Stepwise redesign of an antibody Fv against an NfeD-like C-terminal domain

The surface covered by the binder was a greasy, partly aromatic patch bordered by basic side chains, on the NfeD-like C-terminal domain-containing protein from Cyanobacteriota. The binder was an antibody Fv, made of a heavy chain (H:) and a light chain (L:).

Target sequence: MTNTLATPKRITLFDHPGIAEVVRVISSTERGRVKFKASFWPARFYHPSQSDDCVLPTEQVTVVGIDGITLLVMPIHASAQIA

Starting design: VH: QVQLVQSGAEVKKPGSSVKVSCKASGGTYGNLILGWVRQAPGQGLEWVGSVILVFDKINYARKFQGRVTITADKSSNIAYMELTSLRFEDTAVYYCARLAIYDSDDDDYGDRLFIDVWGQGTTVTVSS VL: QSALTQPPSASGSPGQSVTISCTGTYNDVRDSDYISWYQQHAGKVPKLMIFEVSKRASGVPDRFSGSKSGNTASLTVSGLQAEDEADYYCSSYVDSDGIFVFGGGTKLTVL

Residues were numbered sequentially along each chain, and those without a prefix belonged to the target. Structures were modelled, and every judgement about binding came from computed interface scores, not experiments.

The patch comprised F14, F36, W41, I66, I69 and L71, with R10, R24, R31, R33 and K37 around it. In the starting model, H:F55 in CDR-H2 covered most of the greasy part, flanked by H:I52 and H:V54. H:D111 in CDR-H3 formed salt bridges with R24 and R31, and L:D95 in CDR-L3 formed another with R31. Each step below was compared with the working design, meaning the best one so far.

1. The first step combined H:F55N + H:K57Y + L:S96E. It underperformed the starting design in silico by a wide margin, so the start remained the working design. H:F55 had packed on F14, F36, K37, W41, I66 and L71; H:K57, also in CDR-H2, had bonded to T12 and the backbone of R10; and the backbone of L:S96 had bonded to R10. The variant gave no trustworthy model, so its new contacts could not be read. A small polar asparagine probably suited the greasy patch poorly, though the swaps were not separated.

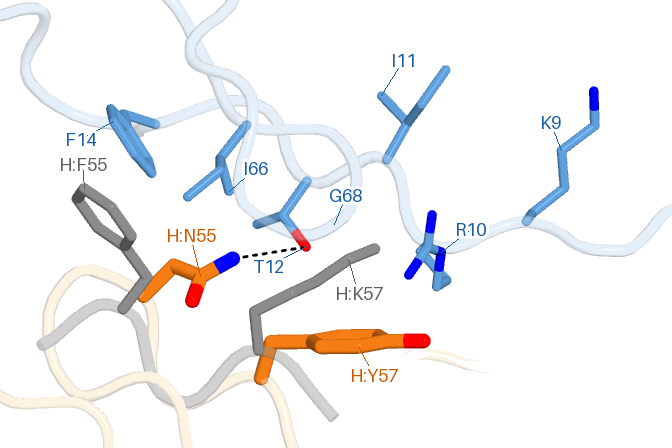
Close-up of H:F55N and H:K57Y, old side chains gray and new ones orange, with target residues including R10, T12, F14 and I66 in blue. In every panel, a dashed line is a polar contact in that particular model; a bond that most other predictions lack is treated as absent in the text.

2. Next came H:I52F + H:D106W + H:D111Y. The trio fell far short of the working design in silico and was dropped. H:I52 had packed on W41 and I69, H:D106 in CDR-H3 had only grazed R33, and H:D111 had paired its negative charge with R24 and R31. No reliable placement emerged for the variant. Tyrosine could not replace that charge, a plausible contributor to the loss.

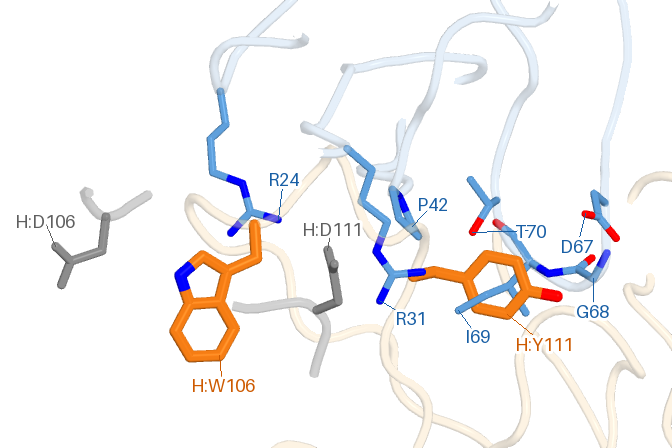
Close-up of H:D111Y and H:D106W, the variant laid onto the earlier design's pose, with R24, R31, P42 and I69 among the target residues drawn.

3. The swaps H:K57Y + H:D103V + H:G110D were tested together. They outperformed the start in silico and became the working design. H:Y57 kept a bond to the backbone of R10, added one to that of G68, and packed on T12, I66 and G68. In CDR-H3, H:D103 had lain loosely near F40, and H:V103 held no lasting contact. H:D110 kept the backbone bond to R33 and added salt bridges to R24 and R33. An acid between two arginines was a likely benefit, but the step did not isolate it.

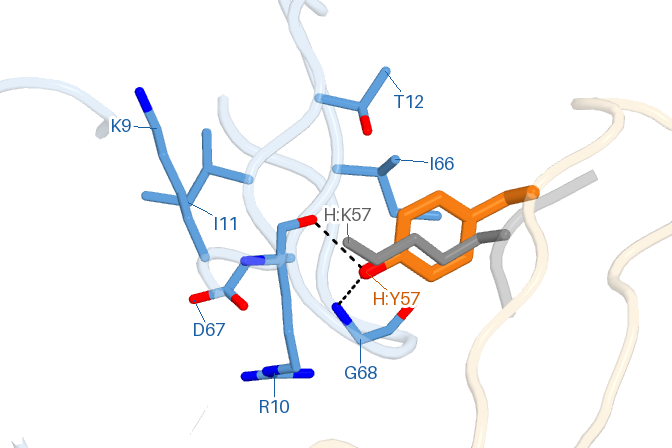
Close-up of H:K57Y, with R10, T12, I66 and G68 among the target residues drawn.

4. Then H:V54I + H:Y57Q + H:L113F were introduced. This version underperformed the working design in silico and was not kept. H:I54 held K37 but lost W41, while H:Q57 bonded to T12 and the backbone of R10 yet gave up G68. At the end of CDR-H3, H:F113 packed on I69 just as leucine had. The smaller contact area of glutamine compared with tyrosine may have mattered.

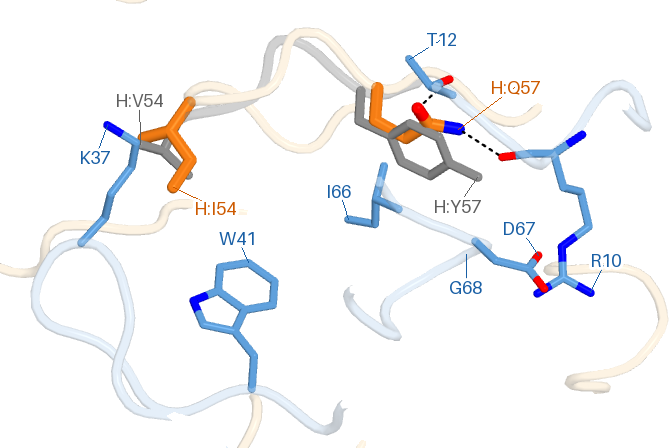
Close-up of H:Y57Q and H:V54I, with R10, T12, K37, W41 and I66 among the target residues drawn.

5. The following step joined H:Y57H + L:Y93K + L:S96I. In silico it ranked below the working design, which stood. H:H57 still reached R10, T12 and I66 but not G68. In CDR-L3, L:Y93 had packed on I69 and bonded to its backbone; L:K93 did neither. L:I96 made only a faint contact with R31, and H:I101 in CDR-H3 lost W41. Replacing an aromatic ring with a charged chain beside I69 was a probable cost.

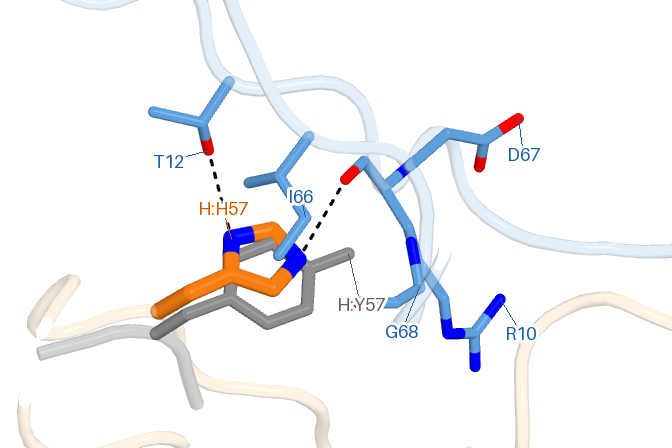
Close-up of H:Y57H, with R10, T12, I66, D67 and G68 as the target residues drawn.

6. Here the swaps were H:F55R + H:I101V + L:S96Y. They underperformed heavily in silico, leaving the working design unchanged. H:F55 had its broad greasy contact to lose and H:I101 its packing on W41, whereas L:S96 had merely approached R10. The variant could not be placed with confidence. Arginine would have brought positive charge to a greasy patch that also contained K37, a likely mismatch.

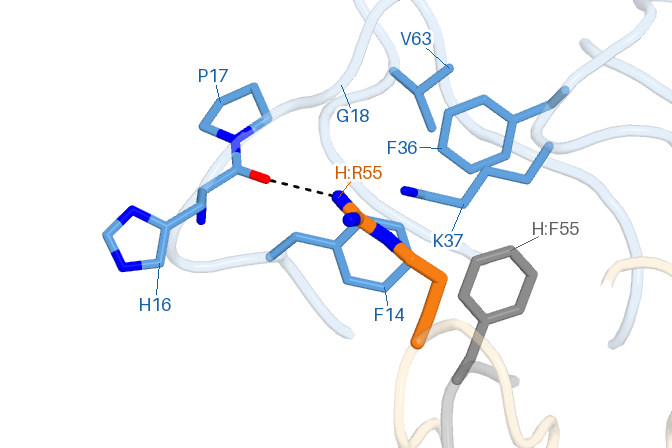
Close-up of H:F55R, with F14, F36, K37 and V63 among the target residues drawn.

7. H:I52L + H:Y57V + L:D97Q made up the next step. The result was worse than the working design in silico, and the swaps were discarded. H:L52 kept W41 but lost I69. H:V57 still packed on T12 and I66, without either of tyrosine's hydrogen bonds, since valine's side chain cannot form them. L:Q97 in CDR-L3 stayed at the margin near R10, as the aspartate had. H:V103 gained F40, while H:D110 lost its salt bridge with R24.

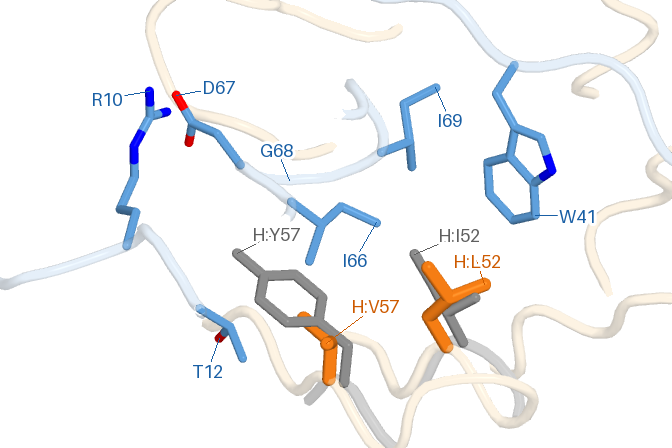
Close-up of H:Y57V and H:I52L, with R10, T12, W41, I66 and I69 among the target residues drawn.

8. This step brought in H:Y57Q + H:N59D + H:D110W. It trailed the working design in silico and went no further. H:Q57 kept T12 and I66 but lost its bonds to the backbones of R10 and G68, and H:D59, also in CDR-H2, had no stable partner. H:W110 packed on R24, G32, R33 and P42, but tryptophan's bulk came without the acid's salt bridges. The whole pose moved, so the loss could not be pinned on one swap.

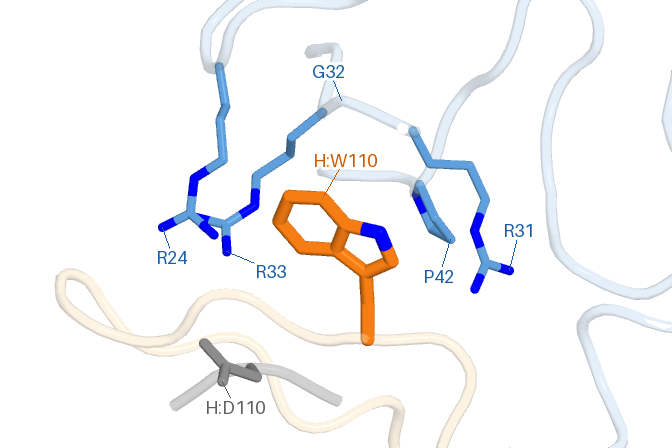
Close-up of H:D110W, the old binder laid onto the new pose, with R24, R31, G32, R33 and P42 as the target residues drawn.

9. H:V54Y + L:Y93N + L:D95E followed. Together they underperformed in silico, and the working design was retained. H:Y54 packed on F36 and K37 but no longer on W41. L:N93 lost I69, and L:E95 lost both the salt bridge with R31 and the backbone bond to R10. Glutamate kept the charge, so its greater length may have been the problem, although the pose also shifted.

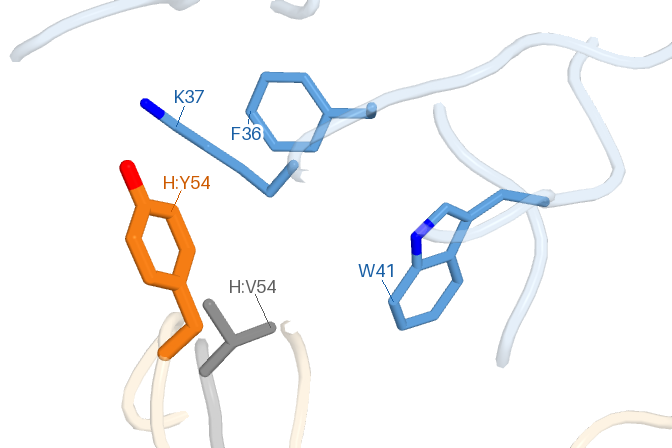
Close-up of H:V54Y, with F36, K37 and W41 as the target residues drawn.

10. The swaps were now H:N59W + H:Y102V + L:Y34L. Computed performance fell below that of the working design, which carried on. None of the three new side chains held a stable contact. H:Y102 in CDR-H3 had packed on F40, and L:Y34 in CDR-L1 had packed on and bonded to R31. H:D105 gained a salt bridge with R24 as the pose moved, but H:D110 lost both of its own. Leucine, being nonpolar, could not replace tyrosine's hydrogen bond.

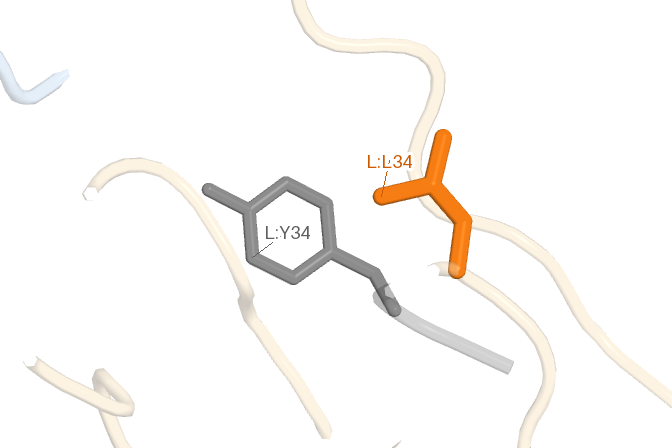
Close-up of L:Y34L, the old binder laid onto the new pose, with no target residue close enough to be drawn.

11. H:I52R + H:V54P + H:N59S entered together. The variant was far worse in silico, so nothing changed in the working design. H:I52 had packed on W41 and I69, and H:V54 on K37 and W41, while H:N59 had sat at the edge near R10. No dependable pose was available for comparison. A charged arginine in place of greasy isoleucine was a plausible source of trouble.

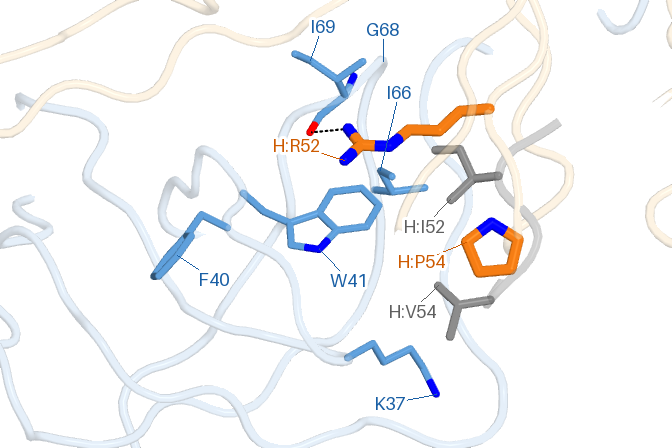
Close-up of H:I52R and H:V54P, with K37, F40, W41, I66 and I69 among the target residues drawn.

12. Next, H:F55M + L:Y93W + L:D97Y were combined. They underperformed by a large margin in silico and were set aside. H:M55, though greasy, packed only on F36, W41 and L71. L:W93 was left with a weak touch on I69, while L:Y97 gained A6, T7 and P8. The pose shifted, and the new light-chain packing evidently did not compensate. Losing phenylalanine's aromatic ring probably contributed.

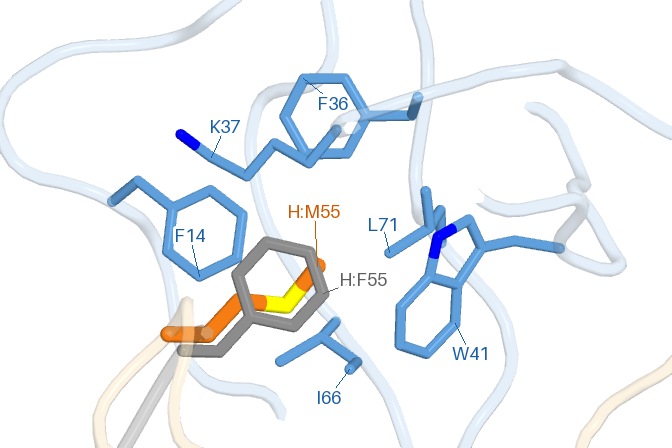
Close-up of H:F55M, with F14, F36, K37, W41, I66 and L71 as the target residues drawn.

13. H:N31P + H:V103Y + L:G98Q were swapped in. This version outperformed its predecessor in silico and became the working design. In CDR-H1, H:P31 packed on W41 as well as S39. H:Y103 had no stable contact, and L:Q98 in CDR-L3 only brushed G68. The pose shifted, letting H:Y29 bond to and pack on R33 and pair backbone to backbone with F40. Those gains may explain the result, but no single swap could be credited.

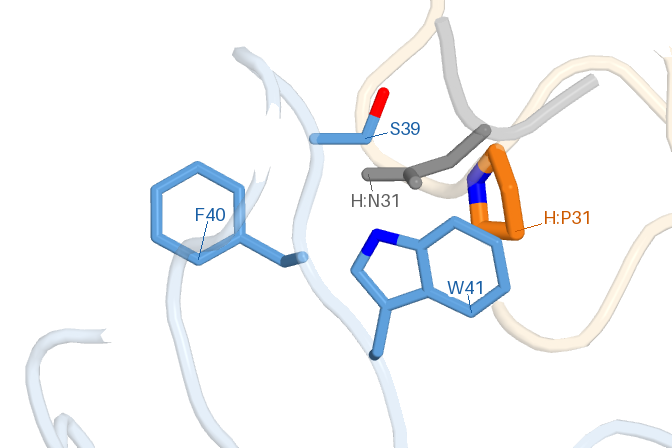
Close-up of H:N31P, the old binder laid onto the new pose, with S39, F40 and W41 as the target residues drawn.

14. The next trio was H:P31L + H:Y109W + H:D110S. In silico it fell far behind the working design and was rejected. H:L31 lost S39 and W41, and H:Y29 lost its contacts with R33 and F40. H:W109 in CDR-H3 packed on R31, and H:S110 kept P42 but, being uncharged, not the salt bridge with R33. New contacts from H:Y103 and H:S104 did not offset this.

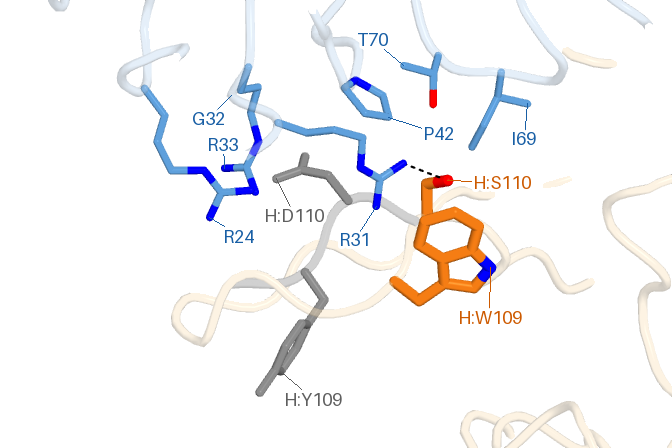
Close-up of H:D110S and H:Y109W, with R24, R31, R33, P42 and I69 among the target residues drawn.

15. H:P31N + H:I101E + H:D110G came next. The combination underperformed in silico, and the working design held. H:N31 made only loose contact around S39. H:E101 exchanged greasy packing on P42 and I69 for a bond to S39, and H:G110 had no side-chain charge to offer R33. H:Y29 again lost R33 and F40. Putting a charged group where isoleucine had met I69 was a likely drawback.

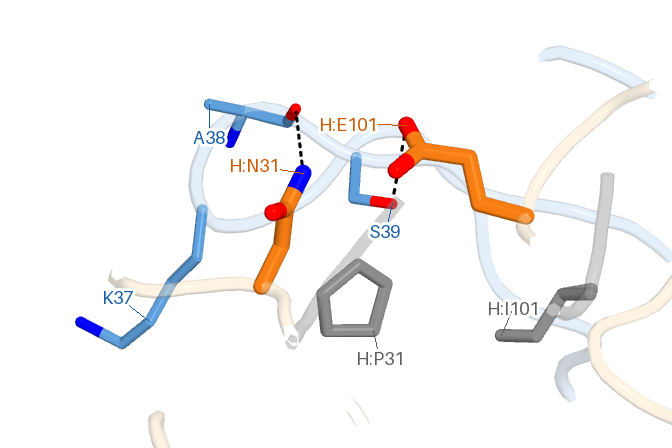
Close-up of H:P31N and H:I101E, the old binder laid onto the new pose, with K37, A38 and S39 as the target residues drawn.

16. This step used H:F55E + H:D110S + H:D111E. It ranked far below the working design in silico and was abandoned. H:F55 had still covered the greasy patch, H:D110 had bridged to R33, and H:D111 had packed on R31. The variant yielded no credible pose. Negative charge at position 55, facing greasy side chains, was the clearest suspect, although the swaps were not tested apart.

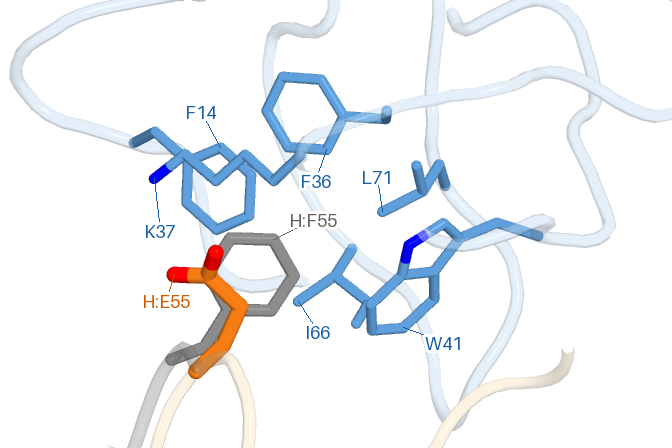
Close-up of H:F55E, with F14, F36, K37, W41, I66 and L71 as the target residues drawn.

17. H:Y29F + H:D110L + H:D111N were then tried. Their computed performance was much poorer, and the working design stayed in place. H:F29 lost every contact with R33 and F40, H:L110 hardly met R33, and H:N111 let go of R31. H:P31 also lost S39 and W41 as the pose moved. Removing two acids from a surface rich in arginine was a probable handicap.

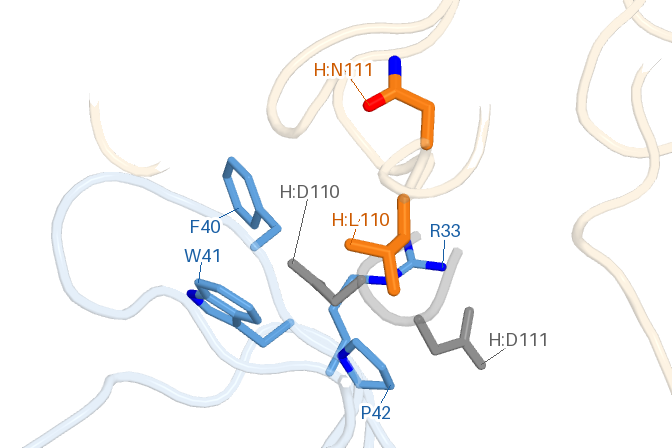
Close-up of H:D110L and H:D111N, the old binder laid onto the new pose, with R33, F40, W41 and P42 as the target residues drawn.

18. The swaps H:Y57K + H:D110Y + L:R56P were made together. They outperformed the working design in silico and were carried forward. H:K57 packed on I66, H:Y110 made only marginal contact with R31, and L:P56 in CDR-L2 touched nothing lasting. The swapped sites therefore explained little. Elsewhere, H:Y103 gained packing on R33 and F40 and a bond to the backbone of F40, while H:Y102 lost R33 and P42. Tyrosine's mix of aromatic and polar character fitted that gain.

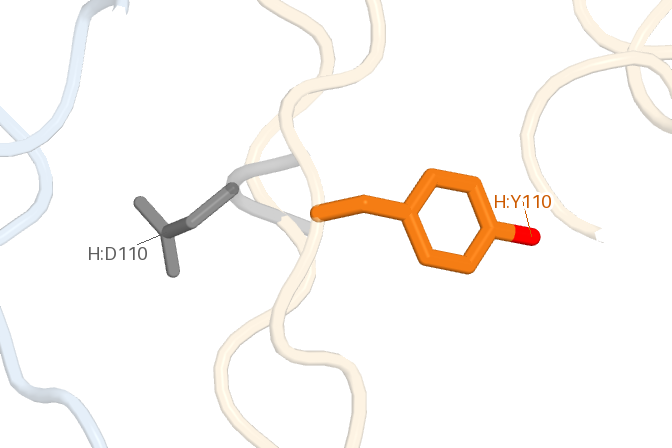
Close-up of H:D110Y, the old binder laid onto the new pose, with no target residue close enough to be drawn.

The design from step 18 was the overall best and far outperformed the start in silico, with a confidently modelled interface.

Final design: VH: QVQLVQSGAEVKKPGSSVKVSCKASGGTYGPLILGWVRQAPGQGLEWVGSVILVFDKINYARKFQGRVTITADKSSNIAYMELTSLRFEDTAVYYCARLAIYYSDDDDYYDRLFIDVWGQGTTVTVSS VL: QSALTQPPSASGSPGQSVTISCTGTYNDVRDSDYISWYQQHAGKVPKLMIFEVSKPASGVPDRFSGSKSGNTASLTVSGLQAEDEADYYCSSYVDSDQIFVFGGGTKLTVL

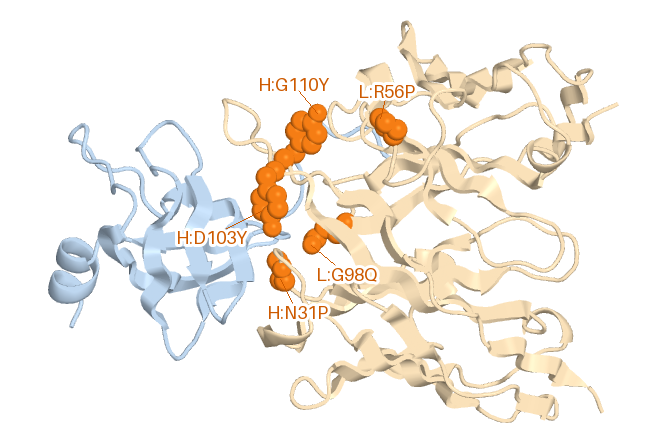
The whole final complex, target pale blue and binder pale orange, with side chains that differ from the start as orange spheres.

The predictions favored a greasy centre with acidic and aromatic groups around it. H:55 carried the centre and favored phenylalanine: asparagine, arginine, glutamate and methionine all came with large losses, though always in company. Beside it, H:I52 and H:V54 were best left as they were, since no trio that changed either one advanced. H:57 was more tolerant, as both tyrosine and lysine appeared in designs that advanced.

Around the edge, the target's arginines favored acids. H:D111 bridged R10 and R31 in the final model, H:D105 bridged R24, and L:D95 bridged R10; every trio that altered H:D111 or L:D95 lost. H:110 resisted a simple rule, because aspartate and later tyrosine both advanced. Near R33 and F40, tyrosines at H:29 and H:103 supplied packing and hydrogen bonds, and proline at H:31 accompanied that arrangement.

The predictions advised against charged or small polar side chains over the greasy patch, and against giving up the acids at H:111 and L:95. Because swaps always came in threes, these remained leanings, not proven rules, and whether any of the designs truly binds is unknown.